Researcher: The surface this binder covers lies toward the C-terminal end of large ribosomal subunit protein uL18 from a Marinimicrobia bacterium, where charged helix faces meet neighbouring loops. The binder is an antibody Fv, numbered sequentially along each chain.

The target sequence is: MSVITKRNQWKNKQSRIAYKINKKLKCPKIIVFRSNKNISVQLIDNVTNSTICSSSSLDKSIAKEIAKSKNKIDKSNIVANDLSKKLKTKKIDQVVFDRSGYRFHGRVKAIADTLRDNGIKI

The starting design is: VH: EVQLVESGGGLVQPGGSLRLSCAASGFTVSSYEMHWVRQAPGKGLEWVGALFKILPPGYNSNLKSRFTISRDTSKNTVYLQMNSLRAEDTAVYYCARAGKSPGSRRFDYWGQGTLVTVSS VL: DIQMTQSPSSLSASVGDRVTITCRASESIYSDLSWYQQKPGKAPKLLIYNANNLESGVPSRFSGSGSGTDFTLTISSLQPEDFATYYCKQFYNYPLTFGQGTKVEIK

Backbone model:
Amino acid sequence: MSVITKRNQWKNKQSRIAYKINKKLKCPKIIVFRSNKNISVQLIDNVTNSTICSSSSLDKSIAKEIAKSKNKIDKSNIVANDLSKKLKTKKIDQVVFDRSGYRFHGRVKAIADTLRDNGIKI
Amino acid sequence: EVQLVESGGGLVQPGGSLRLSCAASGFTVSSYEMHWVRQAPGKGLEWVGALFKILPPGYNSNLKSRFTISRDTSKNTVYLQMNSLRAEDTAVYYCARAGKSPGSRRFDYWGQGTLVTVSS
Amino acid sequence: DIQMTQSPSSLSASVGDRVTITCRASESIYSDLSWYQQKPGKAPKLLIYNANNLESGVPSRFSGSGSGTDFTLTISSLQPEDFATYYCKQFYNYPLTFGQGTKVEIK
Repeated sequence: MSVITKRNQWKNKQSRIAYKINKKLKCPKIIVFRSNKNISVQLIDNVTNSTICSSSSLDKSIAKEIAKSKNKIDKSNIVANDLSKKLKTKKIDQVVFDRSGYRFHGRVKAIADTLRDNGIKI
Repeated sequence: EVQLVESGGGLVQPGGSLRLSCAASGFTVSSYEMHWVRQAPGKGLEWVGALFKILPPGYNSNLKSRFTISRDTSKNTVYLQMNSLRAEDTAVYYCARAGKSPGSRRFDYWGQGTLVTVSS
Repeated sequence: DIQMTQSPSSLSASVGDRVTITCRASESIYSDLSWYQQKPGKAPKLLIYNANNLESGVPSRFSGSGSGTDFTLTISSLQPEDFATYYCKQFYNYPLTFGQGTKVEIK
């Protein structure tokens, strides 16, 4: 086996390792937007940076549920439930949170808890 | 009062099939996550899978091709269909209810368990 | 998968003793941990959820603490009915995983 052939075998092994790491990093990313009155979540394709789907407390499709909400945590749960239905339709069962801008409590934790309760891996 | 009662356990040969039932009373099964947990004799607890409210059922990865979780709302009952059974599947199988409120992450009610023995 | 490691695997204690059991997660689970008690031939019984919340009907001698990766169950004054096996469980991510258990035996 030549030196060039051994180098090619090493490169193929490194490519397989990088593929496995990139596969995990390619999970869609949840981005949470919070304001005093509202909450929105987007699911972003980590490869293309395009929006896969989203849900917001301002969406007309969930306005009745939002109107009955008791507090900001309850609104977060409603938005997360709506997102879970969209994830089911798109056959997405695993997402990741961008943790660089969040403390994992309050409304962000409520969203994560509701997604996990609905069967989504995080 | 909330109650969960498992049934359908028994002796089965390797490669066989068994369907376990978890009959619920005091609540509606479709309103809660329902989980299956097993315990081999003398061993610890192992999560088998869950029936979620929105997404399809989830399974421990070692079991998903052989086990199926379903429900019959009219009977308020959850099922665990087990196929291609192996000796290592010998265990007491419990059903458990997860708390309804988000952030209330616990198994608040368990059935008494049903024993499955897989032996030649 | 998140590995849950309990320590010790077993212990012997007398009625009245303070008992401490620890549980370590292989990655942060924040506070998404519950503790269960199991007696021989019985189903597990919930004691503590969200790391430190006492379940209704559980005696106040039981308490939980910790967050992140390190968690503790404490029995402040052990009673005869507390001789059992104790399990921690994370509910942070799937698959859900239990610690291997800690058997508390009479000395």

Modeller: All structures and outcomes here are computer predictions, with no binding measurements behind them. Each candidate is built on the best design so far, the incumbent, and compared with it.

Researcher: Heavy-chain R105, in CDR-H3, forms a salt bridge with target D117 and sits near the like-charged R116. Is R105→L a predicted improvement or a regression?

Modeller: A large regression, with no reliable pose. Heavy-chain E33 also lies near D117, so losing the arginine may leave the repulsion between those acids unbalanced.

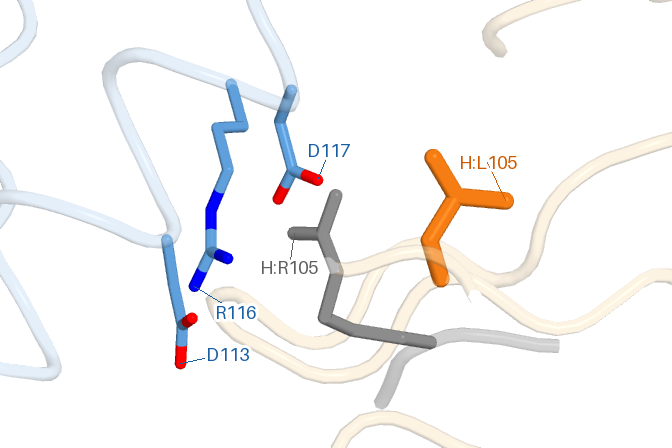
Heavy-chain R105→L laid onto the incumbent's pose near target D113, R116 and D117, with the old side chain gray, the new one orange and target residues blue. Dashes in these pictures mark polar contacts in a single prediction; the discussion ignores those that don't recur across predictions.

Researcher: Light-chain Y30, in CDR-L1, rests against target F104. Does Y30→F hold on more tightly in the model?

Modeller: Seemingly not; its grip stays similar, and the incumbent remains. Phenylalanine keeps the F104 contact, suggesting the hydroxyl is dispensable.

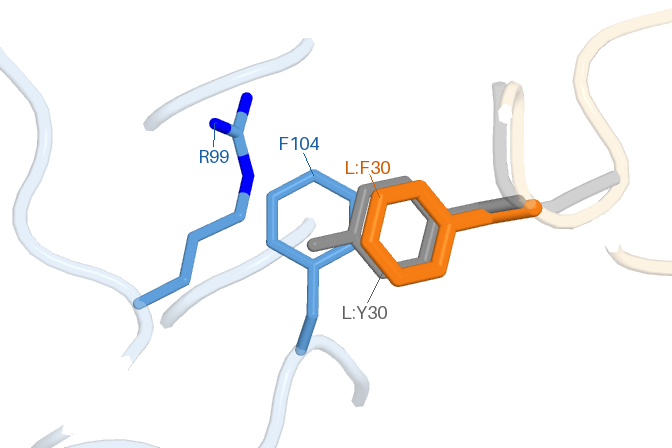
Light-chain Y30→F with target R99 and F104.

Researcher: In CDR-H2, heavy-chain F52 lies against target N118 and G119. Heavy-chain L55 touches D93, N118, G119 and I120, with a backbone hydrogen bond to N118. Sort F52→Y plus L55→R: predicted stronger binder, weaker binder or no change?

Modeller: Much weaker, and the model cannot place it with confidence. Arginine may be unwelcome beside hydrophobic I120, or the added hydroxyl may crowd the loop; the pair doesn't separate these.

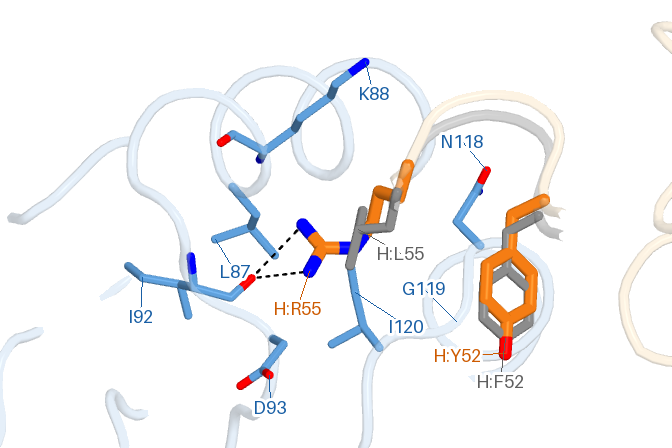
Heavy-chain F52→Y and L55→R with target residues including D93, N118, G119 and I120.

Researcher: Light-chain N93, in CDR-L3, touches target I122 and hydrogen-bonds to its backbone. Does N93→L improve predicted affinity when paired with heavy-chain F52→T, at the N118 and G119 contact?

Modeller: No, it drops sharply, leaving no dependable pose. Leucine's side chain cannot hydrogen-bond, and threonine offers less surface than a ring. Either loss could be responsible.

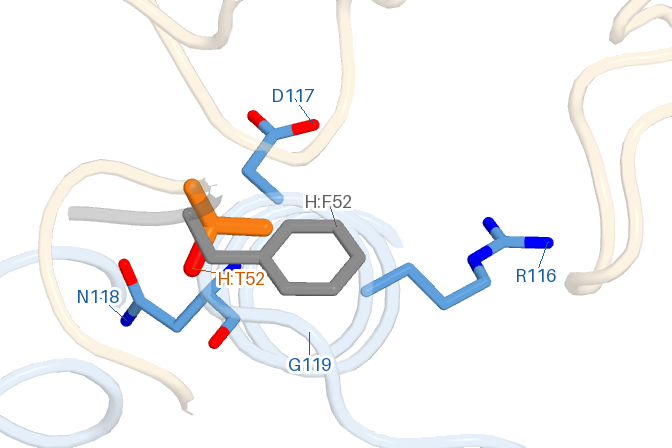
Heavy-chain F52→T laid onto the incumbent's pose near target N118 and G119.

Researcher: Heavy-chain G99 and R106, in CDR-H3, make no lasting contact with the target. Are G99→P and R106→Y together an improvement or a regression?

Modeller: A predicted improvement, and this becomes the incumbent. Neither new residue settles on the target. Heavy-chain L55 gains contact with target K88 and heavy-chain R105 with R116, while R116 loses its salt bridge to light-chain D32 and its backbone hydrogen bond to light-chain Y94. These shifts don't clearly explain the gain. Proline might stiffen the loop, but neither swap is isolated.

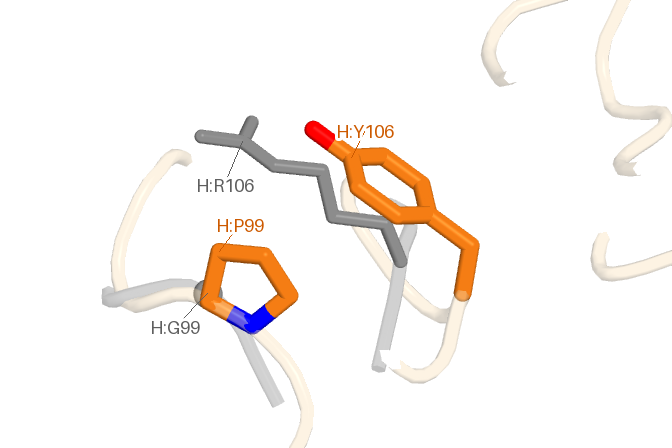
Heavy-chain G99→P and R106→Y, with no target residue near enough to draw.

Researcher: Heavy-chain L55 now touches target K88, D93, G119 and I120, while heavy-chain S101 in CDR-H3 only grazes D117. Does L55→G with S101→V grip more tightly?

Modeller: Seemingly not; the predicted grip loosens greatly and the pose is uncertain. Glycine strips away leucine's packing surface, a plausible cost, though valine beside an acid may contribute.

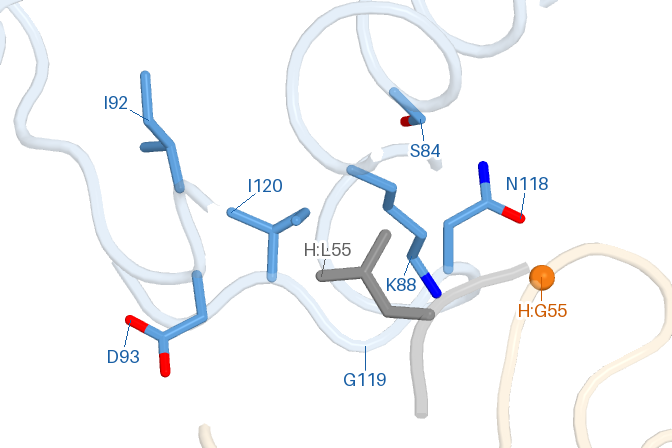
Heavy-chain L55→G with target residues including K88, D93, G119 and I120.

Researcher: Heavy-chain G103, in CDR-H3, hydrogen-bonds through its backbone to target D117. Which bin takes G103→E with heavy-chain L55→I, beside G119 and I120: stronger, weaker or unchanged?

Modeller: Far weaker in the prediction, without a trustworthy pose. Glutamate could repel D117, and isoleucine, branching closer to the backbone, could fit differently from leucine. The blame can't be divided.

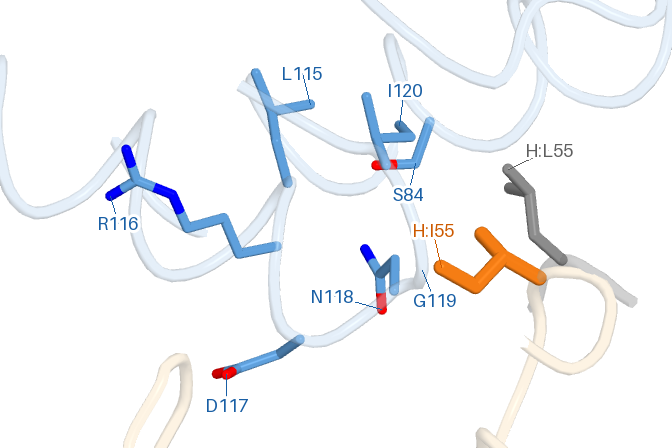
Heavy-chain L55→I laid onto the incumbent's pose near target N118, G119 and I120.

Researcher: Light-chain Y92, in CDR-L3, rests on target F104 and R116 and hydrogen-bonds to R99 and R116. Does computed affinity rise with Y92→R plus heavy-chain L55→F, again at the I120 contact?

Modeller: No, it falls steeply, and no convincing pose emerges. Arginine brings positive charge toward target arginines, a likely penalty. The phenylalanine's share is unknown.

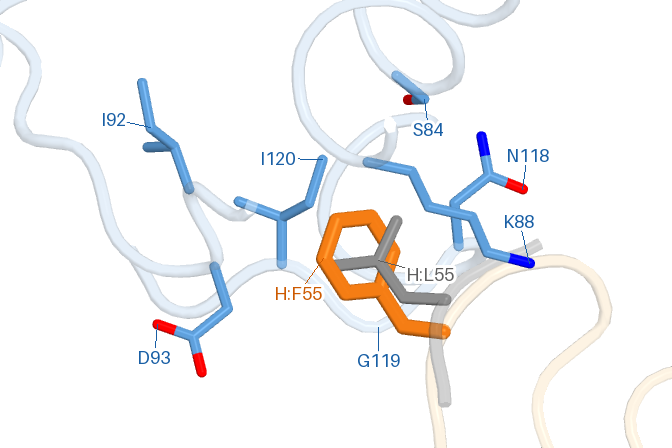
Heavy-chain L55→F with target residues including K88, D93, G119 and I120.

Researcher: Heavy-chain E33, in CDR-H1, sits near the like-charged target D117. Heavy-chain R105 now salt-bridges to D113 and D117, hydrogen-bonds to the D113 backbone and leans on R116. Is E33→N with R105→L an improvement or a regression?

Modeller: A large predicted improvement, so both carry forward. Heavy-chain N33 hydrogen-bonds to the D117 backbone, and L105 lies against R116. Light-chain D32 and Y94 regain their bonds to R116, and Y94 also meets G119.

R105→L alone was very costly earlier. Plausibly, once E33 is neutralized, the arginine is no longer needed as a counterweight, and leucine avoids repelling R116. The CDR-H3 background has also changed, so that remains an inference.

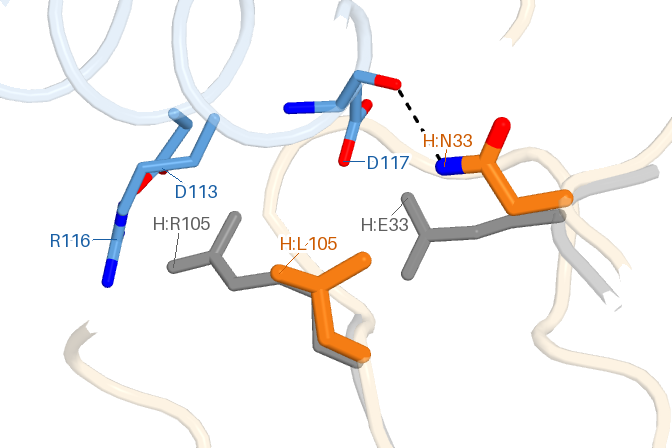
Heavy-chain E33→N and R105→L with target D113, R116 and D117.

Researcher: Light-chain D32, in CDR-L1, has that salt bridge to target R116 but lies near acidic D113. Does D32→Y hold on more tightly?

Modeller: Seemingly yes; the modelled grip tightens, making this the incumbent. Tyrosine lies against target F104, K109 and D113 and hydrogen-bonds to K109 and D113. Added packing and relief from repulsion apparently outweigh the lost salt bridge.

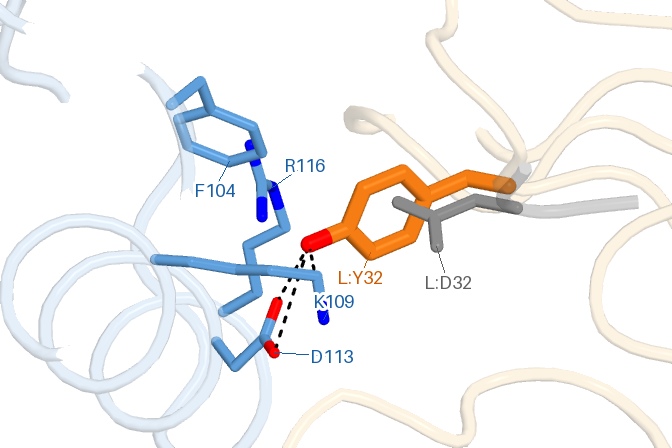
Light-chain D32→Y with target F104, K109, D113 and R116.

Researcher: Heavy-chain N33 hydrogen-bonds to the backbone of target D117. Sort N33→D: stronger, weaker or no change?

Modeller: Predicted to be much weaker, with no secure pose. Aspartate is about the same size, but lacks the amide hydrogen-bond donor and puts negative charge back beside D117. Chemistry rather than bulk seems to matter here.

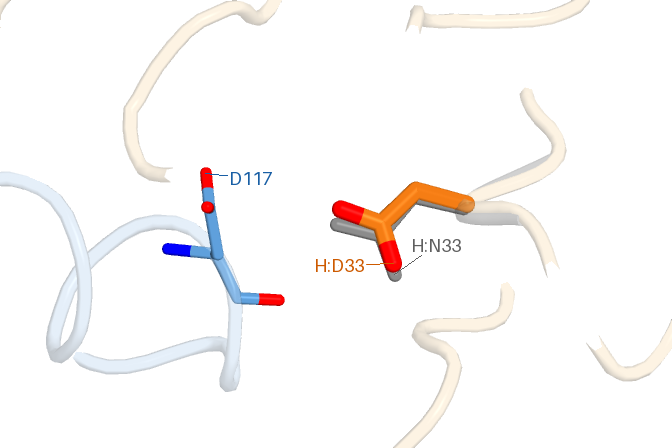
Heavy-chain N33→D laid onto the incumbent's pose beside target D117.

Researcher: Heavy-chain F52 still covers target N118 and G119. Light-chain Y92 touches F104 and R116, with its backbone hydrogen-bonded to R116. Does F52→Y with Y92→A improve affinity?

Modeller: No, predicted affinity drops. Heavy-chain Y52 keeps the old contacts, while light-chain A92 retains only the backbone bond. CDR-H2 also shifts: heavy-chain I54 loses target S84 and K88, L55 loses D93, and P56 picks up K88. The missing light-chain ring is a plausible cause, but so is that shift.

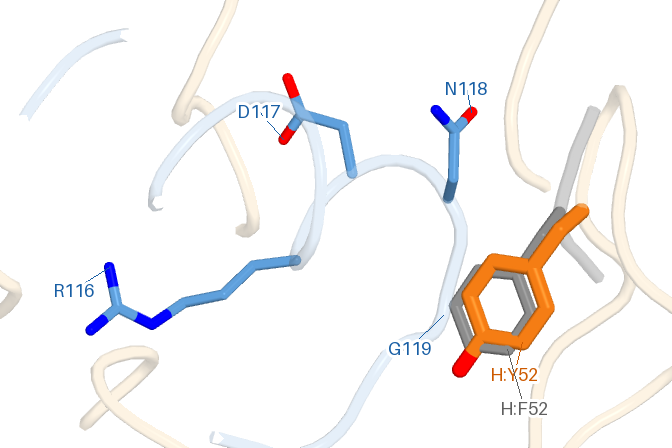
Heavy-chain F52→Y with target R116, D117, N118 and G119.

Researcher: Light-chain E27, in CDR-L1, has no persistent target contact. Is E27→R an improvement or a regression?

Modeller: Neither; it is predicted to perform on par, and the incumbent stays. Arginine finds no regular partner either, which probably explains why reversing the charge matters so little.

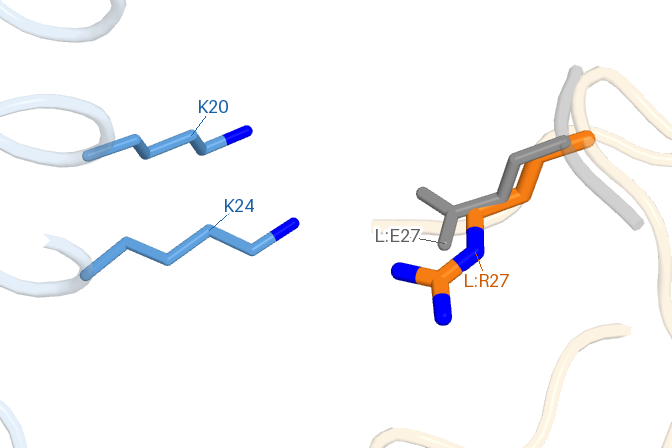
Light-chain E27→R with target K20 and K24.

Researcher: Heavy-chain L55 touches target K88, D93 and N118 through I120. Light-chain Y94, in CDR-L3, covers R116, G119 and I120 and hydrogen-bonds to the R116 backbone. Does L55→Y with Y94→G grip more tightly?

Modeller: Seemingly not; the predicted grip is far looser. Heavy-chain Y55 reaches further, adding target S84, L87 and I92 and hydrogen-bonding to the K88 and I92 backbones, but loses the backbone bond to N118. Light-chain G94 has only a backbone bond to K121, and light-chain Y32 loses its packing against K109. CDR-H3 gains contacts with D113, and heavy-chain N33 gains a hydrogen bond to D117. The new contacts apparently fail to repay the losses, though neither swap is tested alone.

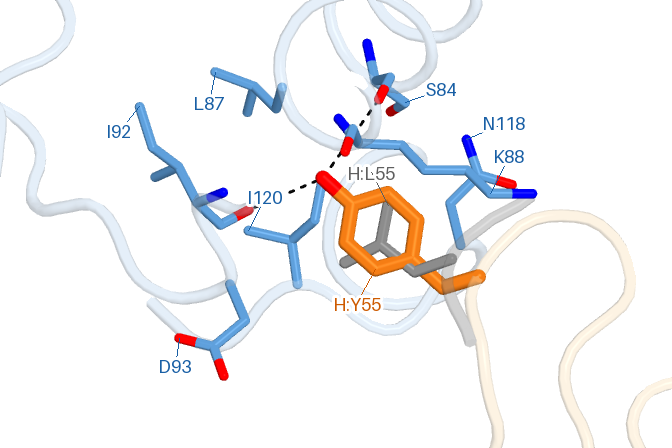
Heavy-chain L55→Y with target residues including S84, L87, K88 and I92.

Researcher: Which design comes out best overall?

Modeller: The one carrying heavy-chain E33→N, G99→P, R105→L and R106→Y, plus light-chain D32→Y. It has a confidently modelled interface and is predicted to bind far better than the start.

Its sequence is: VH: EVQLVESGGGLVQPGGSLRLSCAASGFTVSSYNMHWVRQAPGKGLEWVGALFKILPPGYNSNLKSRFTISRDTSKNTVYLQMNSLRAEDTAVYYCARAPKSPGSLYFDYWGQGTLVTVSS VL: DIQMTQSPSSLSASVGDRVTITCRASESIYSYLSWYQQKPGKAPKLLIYNANNLESGVPSRFSGSGSGTDFTLTISSLQPEDFATYYCKQFYNYPLTFGQGTKVEIK

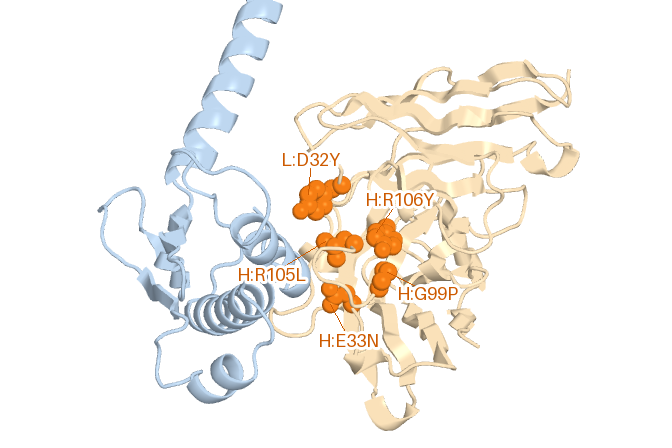
The whole final complex, with the target pale blue, the binder pale orange and side chains that differ from the start as orange spheres.

Researcher: What does this target want from a binder?

Modeller: The predictions favor largely neutral side chains that pack and hydrogen-bond around target D113 to I122. Near D117, they favor asparagine at heavy-chain 33, with leucine at 105 against R116 and glycine retained at 103. Proline at 99 and tyrosine at 106 help as a pair, apparently indirectly.

On the light chain, they favor tyrosine at 32 to span target F104, K109 and D113, and either tyrosine or phenylalanine at 30. Light-chain Y92, N93 and Y94 and heavy-chain F52 and L55 are best kept, although each changes only alongside another swap. Heavy-chain I54, never varied, covers the target helix from S84 to K88.

The predictions argue against acids near target D117 or D113, against removing heavy-chain R105 while E33 remains and, more tentatively, against arginine at light-chain 92 or stripping the rings that cover target R116.